# Side-chain changes in a minibinder against an Rrf2 family regulator

The target was a bacterial transcriptional regulator of the Rrf2 family, and the sequence used may represent a single domain of it. Its site was a largely helical surface of aromatic and aliphatic side chains, bordered by charged and polar residues.

Target sequence: MVFFTIFDQNFIEWIMKINTKIRYGLRTVIEIANSTDPCGILQKDIAANQNISLKYLDTIISSLKLKGILTHAKGKGSGFKLTRKPEEITVYDVYTAFESIIMVDCIDNKDFCDRSCDCCSKDFWNELRTEFVEILSKKTIAQIIHNKQ

Starting minibinder, 91 residues: GVLREIIETFLDIMLNGPSEKTIKKFMKAVKKNMNSPDAKKLVSVFYYAMLKEKKGDSASDEELQAELDEFEAELKDSSNFDKKLDWLLSQ

A model of the two together, with the target as the first chain:
Amino acid sequence: MVFFTIFDQNFIEWIMKINTKIRYGLRTVIEIANSTDPCGILQKDIAANQNISLKYLDTIISSLKLKGILTHAKGKGSGFKLTRKPEEITVYDVYTAFESIIMVDCIDNKDFCDRSCDCCSKDFWNELRTEFVEILSKKTIAQIIHNKQ
Amino acid sequence: GVLREIIETFLDIMLNGPSEKTIKKFMKAVKKNMNSPDAKKLVSVFYYAMLKEKKGDSASDEELQAELDEFEAELKDSSNFDKKLDWLLSQ
């Protein structure tokens, strides 16, 4: 029987957010990246092509715009396009549009953590965070598109 | 580190999608490192997170813990955990 601590539960929630946000955020960015229309791609077409509800897609698009990953194309239709090339956008960029690395607070803020005997757990979670950030920062949207072919 | 290969292969599944190749790489990384308590903890955390995502509210925490306990028993035996991980990651 495995007994999970508060750190384990926070990491599980973080993993679940990566799975969900990464999946829908990446699908949105990839769909926009594959569009060749100079007017961009409309939100309704992204939703239809990627099987994402319009309500959830609104949330995704808002976060990606705020992060500076996508913008409205010029002109009448107000479709979306990327602000830079797919090889210049990392998976880490997409993830951080939706979420900061929350479990960092306990690792990086000694005043926050008040447990006296949890040093081994802290080293484990710090290594885990470091590896996730490093790996996500090296993978680009262009690489994801290529690997899907 | 011990954890890097497990993390890297797991993220490949999440980002590139489940396939025989990506799942096989993950299983190899897991088996290579199963002597490490940290690797066992990481794999258990990944398995539980994926179970919770797949089953959502349809399973109680007690049911999820029972499946985790069975999975961890199979890690020692290594006879069926490949199939459980393949099923879980493929869906």
């Amino acid at each position: 029987m495995v007994f999970f601590t508060i750190f384990d539960q926070n990491f599980i929630e973080w993993i679940m957010k990566i799975n969900t946000k990464i999946r829908y955020g990446l699908r949105t960015v990839i769909e926009i990246a594959n569009s060749t229309d100079p007017c961009g791609i409309l939100q309704k077409d992204i939703a239809a092509n990627q099987n994402i509800s319009l309500k959830y897609l609104d949330t995704i698009i808002s976060s990606l715009k705020l992060k500076g990953i996508l913008t409205h194309a010029k002109g009448k239709g107000s479709g979306f396009k990327l602000t830079r090339k797919p090889e210049e956008i990392t998976v880490y960029d997409v993830y951080t549009a939706f979420e900061s690395i929350i479990m960092v607070d306990c690792i990086d803020n000694k005043d926050f953590c008040d447990r006296s005997c949890d040093c081994c757990s802290k080293d484990f979670w710090n290594e885990l965070r470091t590896e996730f950030v490093e790996i996500l920062s090296k993978k680009t949207i262009a690489q994801i598109i290529h690997n899907k072919q | 580190g011990v954890l890097r290969e497990i993390i890297e292969t797991f993220l490949d599944i999440m980002l590139n999608g489940p396939s025989e190749k990506t799942i096989k790489k993950f299983m190899k990384a897991v088996k290579k490192n199963m002597n490490s308590p940290d690797a066992k903890k990481l794999v258990s955390v990944f398995y539980y997170a994926m179970l919770k995502e797949k089953k959502g509210d349809s399973a109680s925490d007690e049911e999820l813990q029972a499946e985790l306990d069975e999975f961890e028993a199979e890690l020692k035996d290594s006879s069926n955990f490949d199939k459980k991980l393949d099923w879980l990651l493929s869906q």

All structures and binding outcomes described here were predicted by computation, and none was measured.

In the starting model, binder helix 1 laid Leu3, Ile7 and Leu11 along the target helix spanning Phe124 to Leu136, while binder Arg4 and Asp12 formed salt bridges alongside. Binder helix 3 covered target Phe11, Ile15 and Phe124, and helix 4 met the target's N-terminus. Each round altered the working design, meaning the best design up to that point.

## The aromatic patch and the contact helices

In round 1, Lys41Met was predicted to stabilize the complex. Binder Lys41 had formed a salt bridge with target Asp8 and rested against Phe124. Methionine gave up the bridge but reached target Phe7 and Trp125 as well as Phe124, suggesting that a flexible, uncharged chain suited this aromatic patch better. Elsewhere, binder Met14 gained target Ile18, while contacts with target Phe4 and a salt bridge to target Arg23 were lost. Met41 entered the working design.

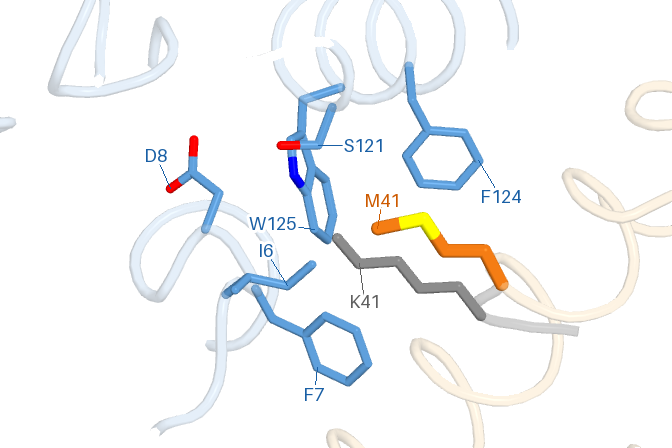
Lys41Met, with the old side chain in gray, the new one in orange and target residues, including Phe7, Asp8, Phe124 and Trp125, in blue. Here and below, any dashes link polar atoms that lie close in one sampled model; some don't hold up in repeat predictions, and the text doesn't count them.

Val45Ile, in round 2, left predicted stability about the same and was not kept. Isoleucine retained valine's contacts with target Phe7, Phe124 and Trp125 but lost Phe11, and binder Glu53 parted from target Asn19. The patch apparently accommodated the extra carbon without benefit.

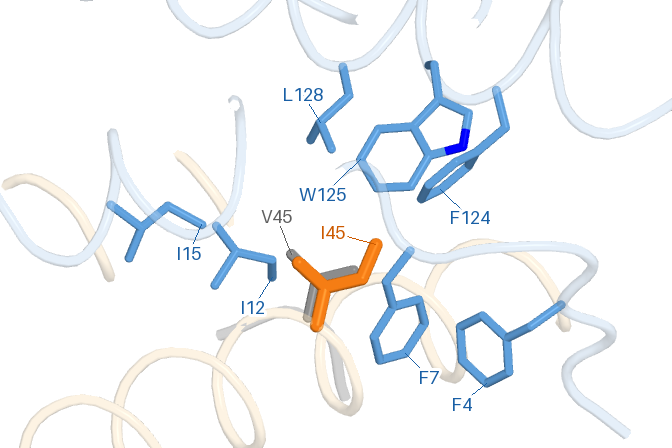
Val45Ile among target Phe7, Ile12, Phe124 and Trp125.

Round 3 combined Ile7Tyr/Met14Leu/Glu72Met and was predicted to destabilize the complex greatly. The binder could not be placed reliably, so its new contacts were unknown. Binder Ile7 had sat among target Leu128, Glu131, Phe132 and Ile135, binder Met14 against target Ile18 and Asn19, and binder Glu72 at the fringe. A bulky tyrosine may have crowded the first of these sites, although no change was isolated.

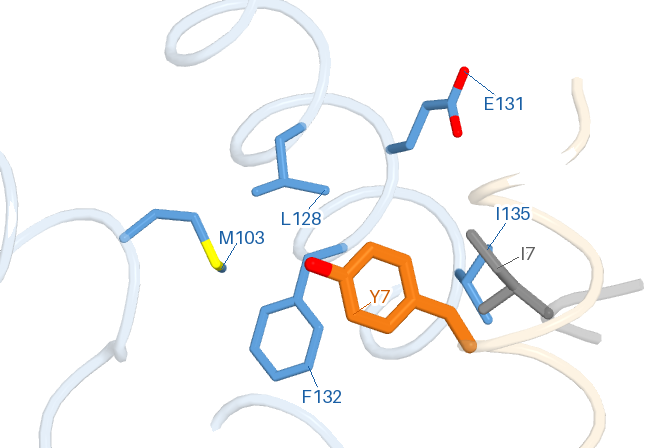
Ile7Tyr beside target Leu128, Glu131, Phe132 and Ile135.

A large destabilization was also predicted for Arg4Glu/Leu15Val/Glu53Ala in round 4, with no dependable binding geometry. Binder Arg4 had paired with target Glu131 and Glu134, so glutamate there probably turned attraction into repulsion. The other changes shortened side chains that had reached target Leu26 and Val91 or hydrogen-bonded to target Asn19.

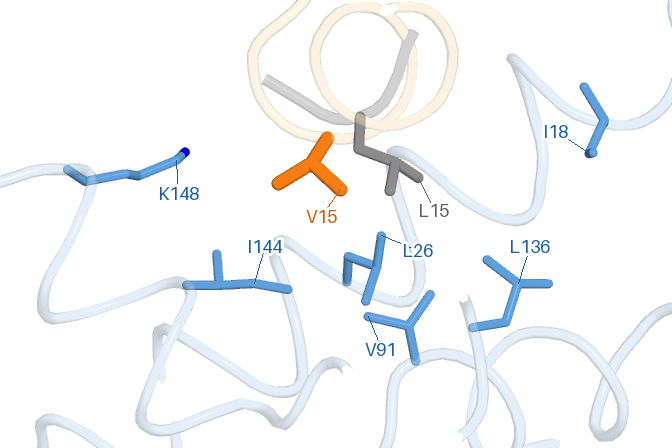
Leu15Val near target Leu26, Val91 and Ile144.

Pro18His/Leu42Tyr/Ala49Ile, in round 5, was predicted to destabilize the complex severely and left the binder's position uncertain. Binder Pro18 had only grazed target Arg23, whereas binder Leu42 had lain against target Phe124 and Leu128, and binder Ala49 against target Ile12 and Ile15. Enlarging both helix 3 residues may have held the surfaces apart.

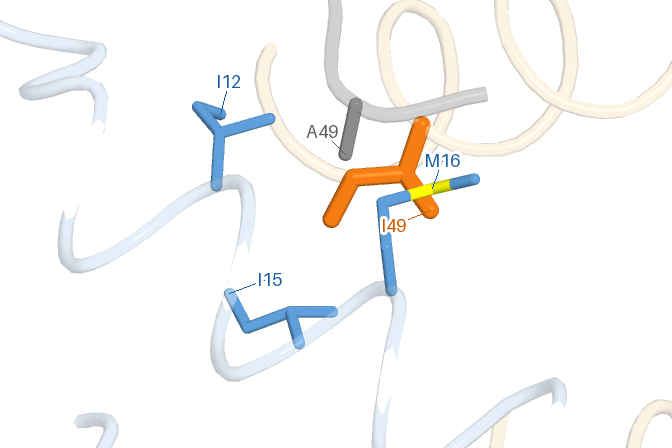
Ala49Ile facing target Ile12, Ile15 and Met16.

## Helix 4 and the hydrophobic core

In round 6, Asp61Pro was predicted to destabilize the complex. Neither residue made a lasting target contact, though binder Met14 lost target Ile18 and binder Tyr48 gained target Phe4. Proline lacks a backbone amide hydrogen and may have disturbed helix 4, but the contacts offered no clear explanation.

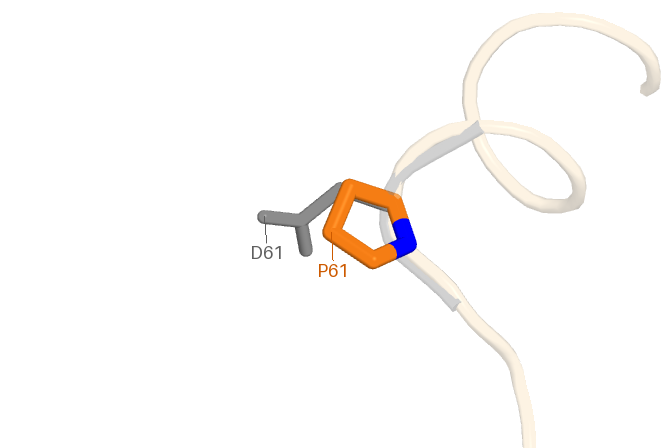
Asp61Pro, with the old binder laid onto the new pose and no target residue close enough to draw.

Round 7 introduced Gly17Tyr/Val45Ala/Leu68Arg, and predicted stability fell sharply. No trustworthy arrangement emerged. Alanine would have filled less of the aromatic patch around binder Val45, and arginine put a charge where binder Leu68 had met target Phe7. Binder Gly17 had no regular partner, though its loop may have needed glycine's flexibility.

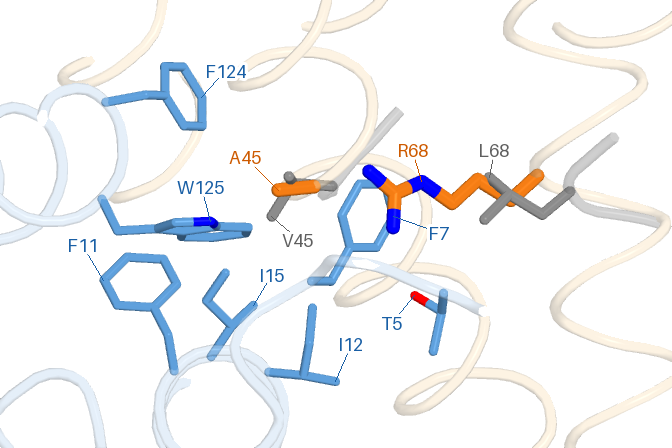
Val45Ala/Leu68Arg laid onto the earlier design's pose, with target Phe7, Phe11, Phe124 and Trp125.

For Leu3Arg/Arg4Asn/Leu11Tyr, round 8 predicted a strongly destabilized complex without a settled geometry. Binder Leu3 had covered target Phe124 and Glu127, and binder Leu11 had nestled among target Ile18, Phe132, Ile135 and Leu136. More polar replacements plausibly spoiled that fit, while neutral asparagine could not reproduce the salt bridges of binder Arg4.

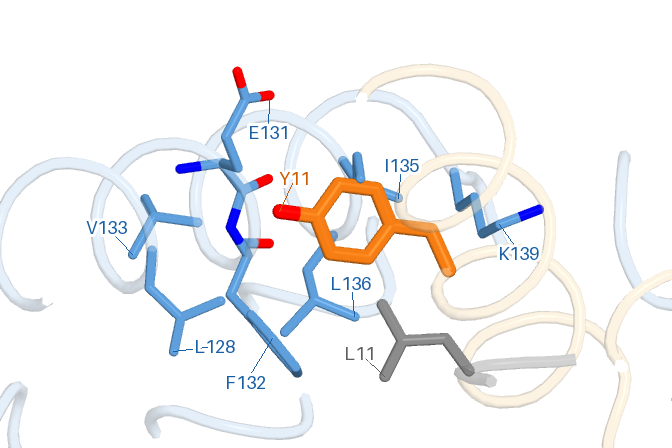
Leu11Tyr laid onto the earlier design's pose, near target Phe132, Ile135 and Leu136.

Glu8Phe/Lys52Glu/Glu53Gln followed in round 9 and was predicted to destabilize the complex greatly. Binder Glu8 had leaned on target Ile135, while binder Lys52 and Glu53 had flanked target Met16 and hydrogen-bonded to target Gln9 and Asn19, respectively. Disruption of this polar rim was one possible cause, but the variant's placement was too uncertain to tell.

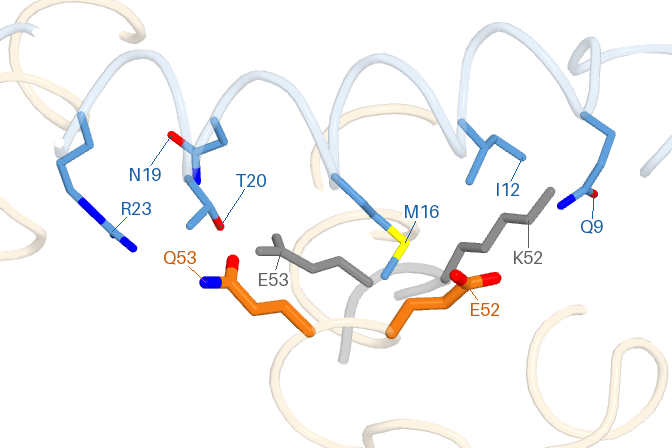
Lys52Glu/Glu53Gln opposite target Gln9, Met16 and Asn19.

In round 10, Phe46Glu was predicted to destabilize the complex severely, and no reliable bound structure was obtained. Binder Phe46 had contacted target Ile15 and Phe132. The likely cost was exchanging an aromatic ring for a carboxylate that would have to shed water between nonpolar neighbors.

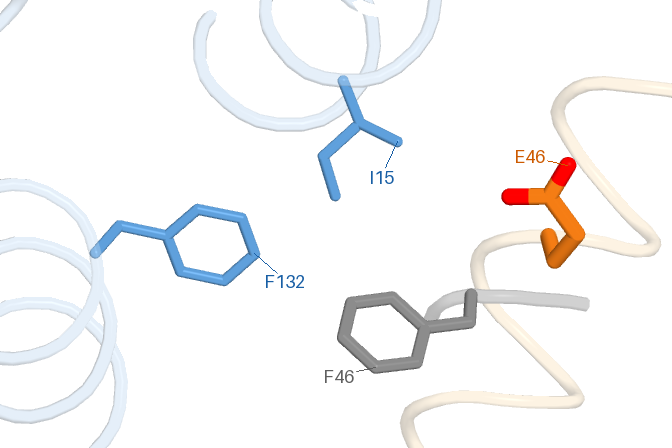
Phe46Glu laid onto the earlier design's pose, with target Ile15 and Phe132.

## The rim of helix 3

Round 11 tested Leu15Val/Ser44Tyr/Ala49Ile, for which a large destabilization was predicted. The binder shifted, with its Val15 keeping target Leu26 but trading Val91 for Ile144. Binder Tyr44 reached target Phe3, and binder Ile49 kept target Ile15 but traded Ile12 for Asn19. Binder Phe46 lost target Ile15, and the hydrogen bond to target Gln9 disappeared. As in round 5, bulk at position 49 was a plausible but unproven cause.

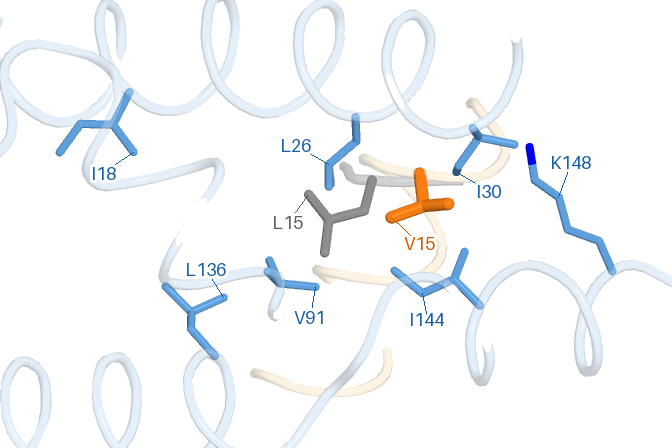
Leu15Val surrounded by target Ile18, Leu26, Val91 and Ile144.

Glu53Lys made no appreciable difference to predicted stability in round 12 and was set aside. Lysine stayed against target Met16 and hydrogen-bonded to its backbone, replacing glutamate's bond to target Asn19. This rim position seemed to accept either charge.

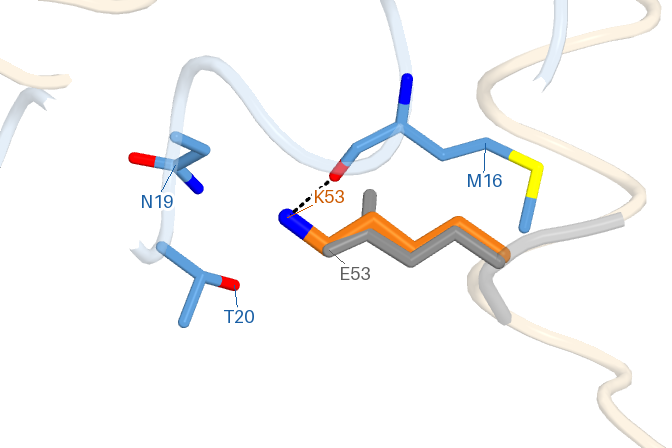
Glu53Lys beside target Met16, Asn19 and Thr20.

In round 13, Leu3Phe/Val45Ala/Glu53Ile was predicted to destabilize the complex greatly. The binder moved, and its Phe3 spread onto target Leu128 and Glu131, while its Arg4 lost the salt bridge to Glu131. Binder Ala45 retained only target Phe11, and binder Ile53 only target Met16. Both an underfilled aromatic patch and crowding by the new ring could have contributed.

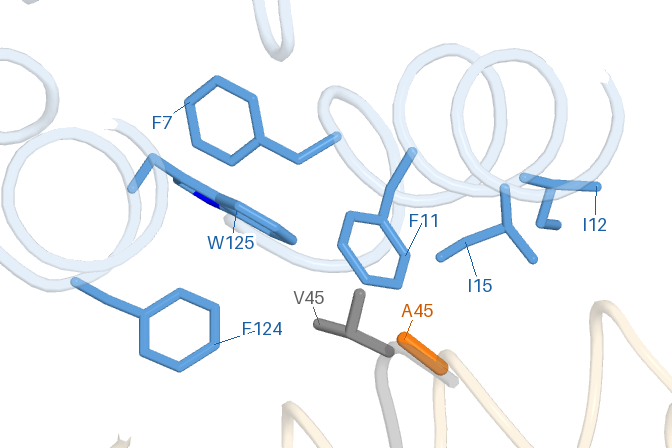
Val45Ala among target Phe7, Phe11, Phe124 and Trp125.

With Ser44Lys in round 14, predicted stability was essentially unchanged. Serine had brushed target Phe7, and lysine merely skimmed target Val2 and Phe4, consistent with a peripheral position. The working design still carried Lys41Met alone.

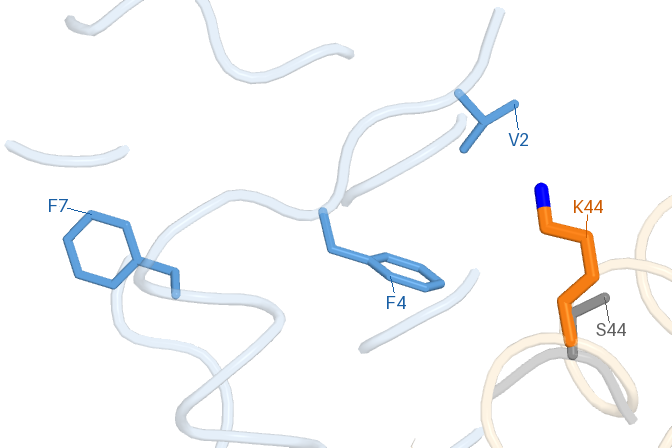
Ser44Lys near target Val2, Phe4 and Phe7.

## The helix 1 face and the supporting helices

Round 15 combined Leu3Ile/Ile7Leu/Asn16Phe and was predicted to stabilize the complex. Binder Ile3 added target Leu128 to the existing Phe124 and Glu127 contacts, and binder Leu7 kept isoleucine's partners. Where binder Asn16 had scarcely reached the target, phenylalanine lay against target Ile144 and Asn147. Binder Glu8 gained a salt bridge to target Lys139, although helix 1 lost contacts with target Asn19, Leu26 and Leu136. Extended nonpolar coverage may explain the gain, which could not be assigned to any one change. All three were carried forward.

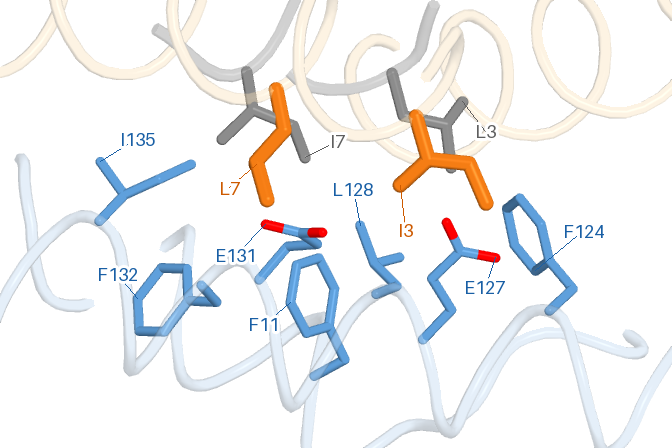
Leu3Ile/Ile7Leu along target Phe124, Leu128, Phe132 and Ile135.

Destabilization was predicted for Lys31Arg/Asp61Pro/Leu64Ile in round 16. None of these positions steadily touched the target before or after, yet the binder shifted. Its Phe10, Met14 and Val45 lost target Ile15, Ile18 and Phe7, respectively, and its Asp38 approached the like-charged target Glu127. The effect was presumably transmitted through the binder's fold.

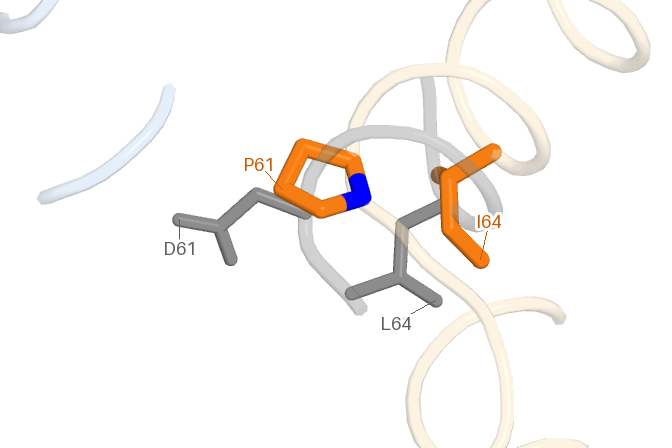
Asp61Pro/Leu64Ile, with no target residue close enough to draw.

Glu53Lys/Leu64Ile/Glu74Asp, in round 17, was predicted to destabilize the complex. Binder Lys53 kept target Met16 but lost Asn19 and Thr20, while the other two positions remained off the interface. Binder Phe16 also lost target Asn147. Because Glu53Lys had been neutral in the earlier working design, the helix 4 changes seemed the likelier cause.

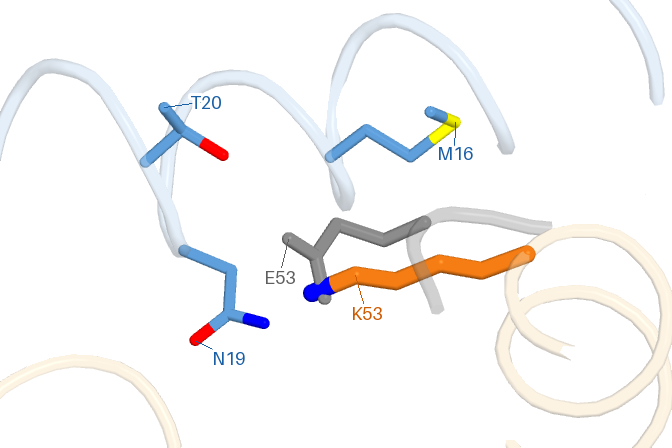
Glu53Lys with target Met16, Asn19 and Thr20.

In round 18, Leu7Arg brought a large predicted destabilization, and the binder had no well-defined placement. Binder Leu7 had been enclosed by target Leu128, Glu131, Phe132 and Ile135. Despite the nearby glutamate, this mostly nonpolar pocket appeared unable to house a long, charged side chain.

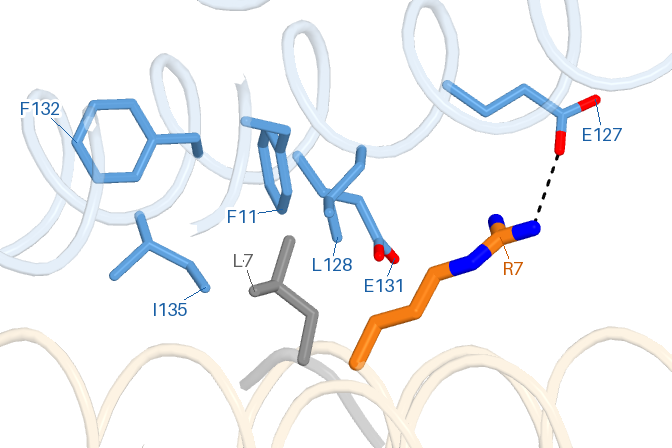
Leu7Arg facing target Leu128, Glu131, Phe132 and Ile135.

Leu64Ile, in round 19, was predicted to destabilize the complex. Neither side chain held a steady target contact, but binder Met14 lost target Ile18, binder Tyr48 lost target Thr5, and binder Lys52 lost its hydrogen bond to target Gln9. A β-branched residue may have fitted helix 4 less well, which could also have contributed in rounds 16 and 17.

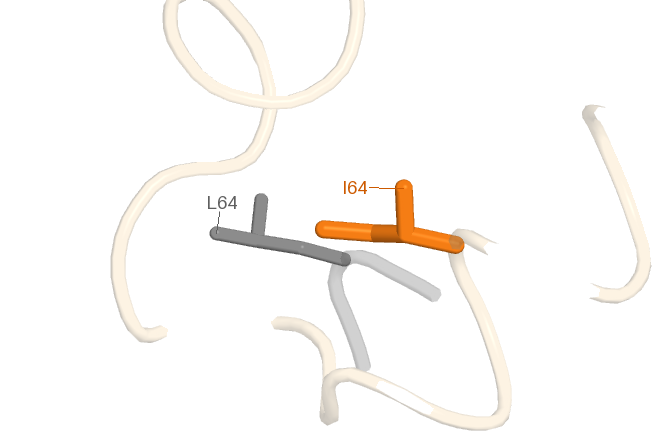
Leu64Ile, with no target residue near enough to be shown.

## The interface as a whole

The best design was that of round 15, carrying Leu3Ile/Ile7Leu/Asn16Phe/Lys41Met. Its complex was predicted with confidence and to be far more stable than the starting one.

Final sequence: GVIREILETFLDIMLFGPSEKTIKKFMKAVKKNMNSPDAKMLVSVFYYAMLKEKKGDSASDEELQAELDEFEAELKDSSNFDKKLDWLLSQ

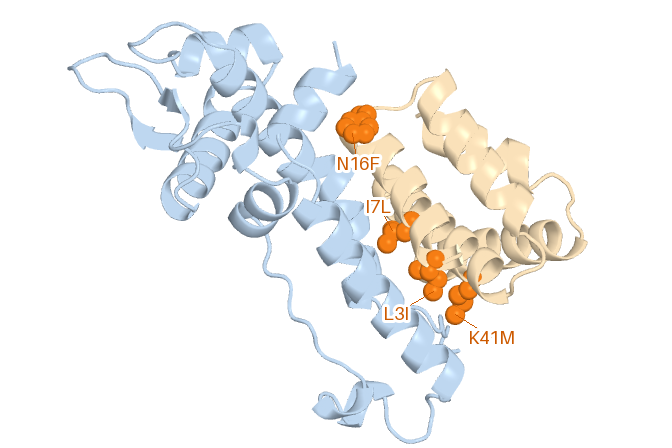
The whole final complex, with the target in pale blue, the binder in pale orange and side chains that differ from the start as orange spheres.

The predictions favored an aliphatic stripe at binder positions 3, 7 and 11 against target Phe124, Leu128, Phe132 and Ile135, extended by binder Leu15 and Phe16 toward target Val91 and Ile144. On helix 3, they favored methionine at 41 and valine or isoleucine at 45 for the target's aromatic patch. They also favored keeping binder Phe46 and, on the weaker evidence of combined changes, Leu42 and a small residue at 49. At the rim, the preferred design paired binder Arg4 with target Glu131 and Glu134, binder Glu8 and Asp12 with target Lys139, and binder Lys52 with target Gln9, while positions 44 and 53 each tolerated lysine as a single change.

The predictions most clearly disfavored charge in the hydrophobic core, as with arginine at binder position 7 or glutamate at 46. They also disfavored proline at 61 and isoleucine at 64, which suggested that the supporting helix needed preserving even where it did not touch the target.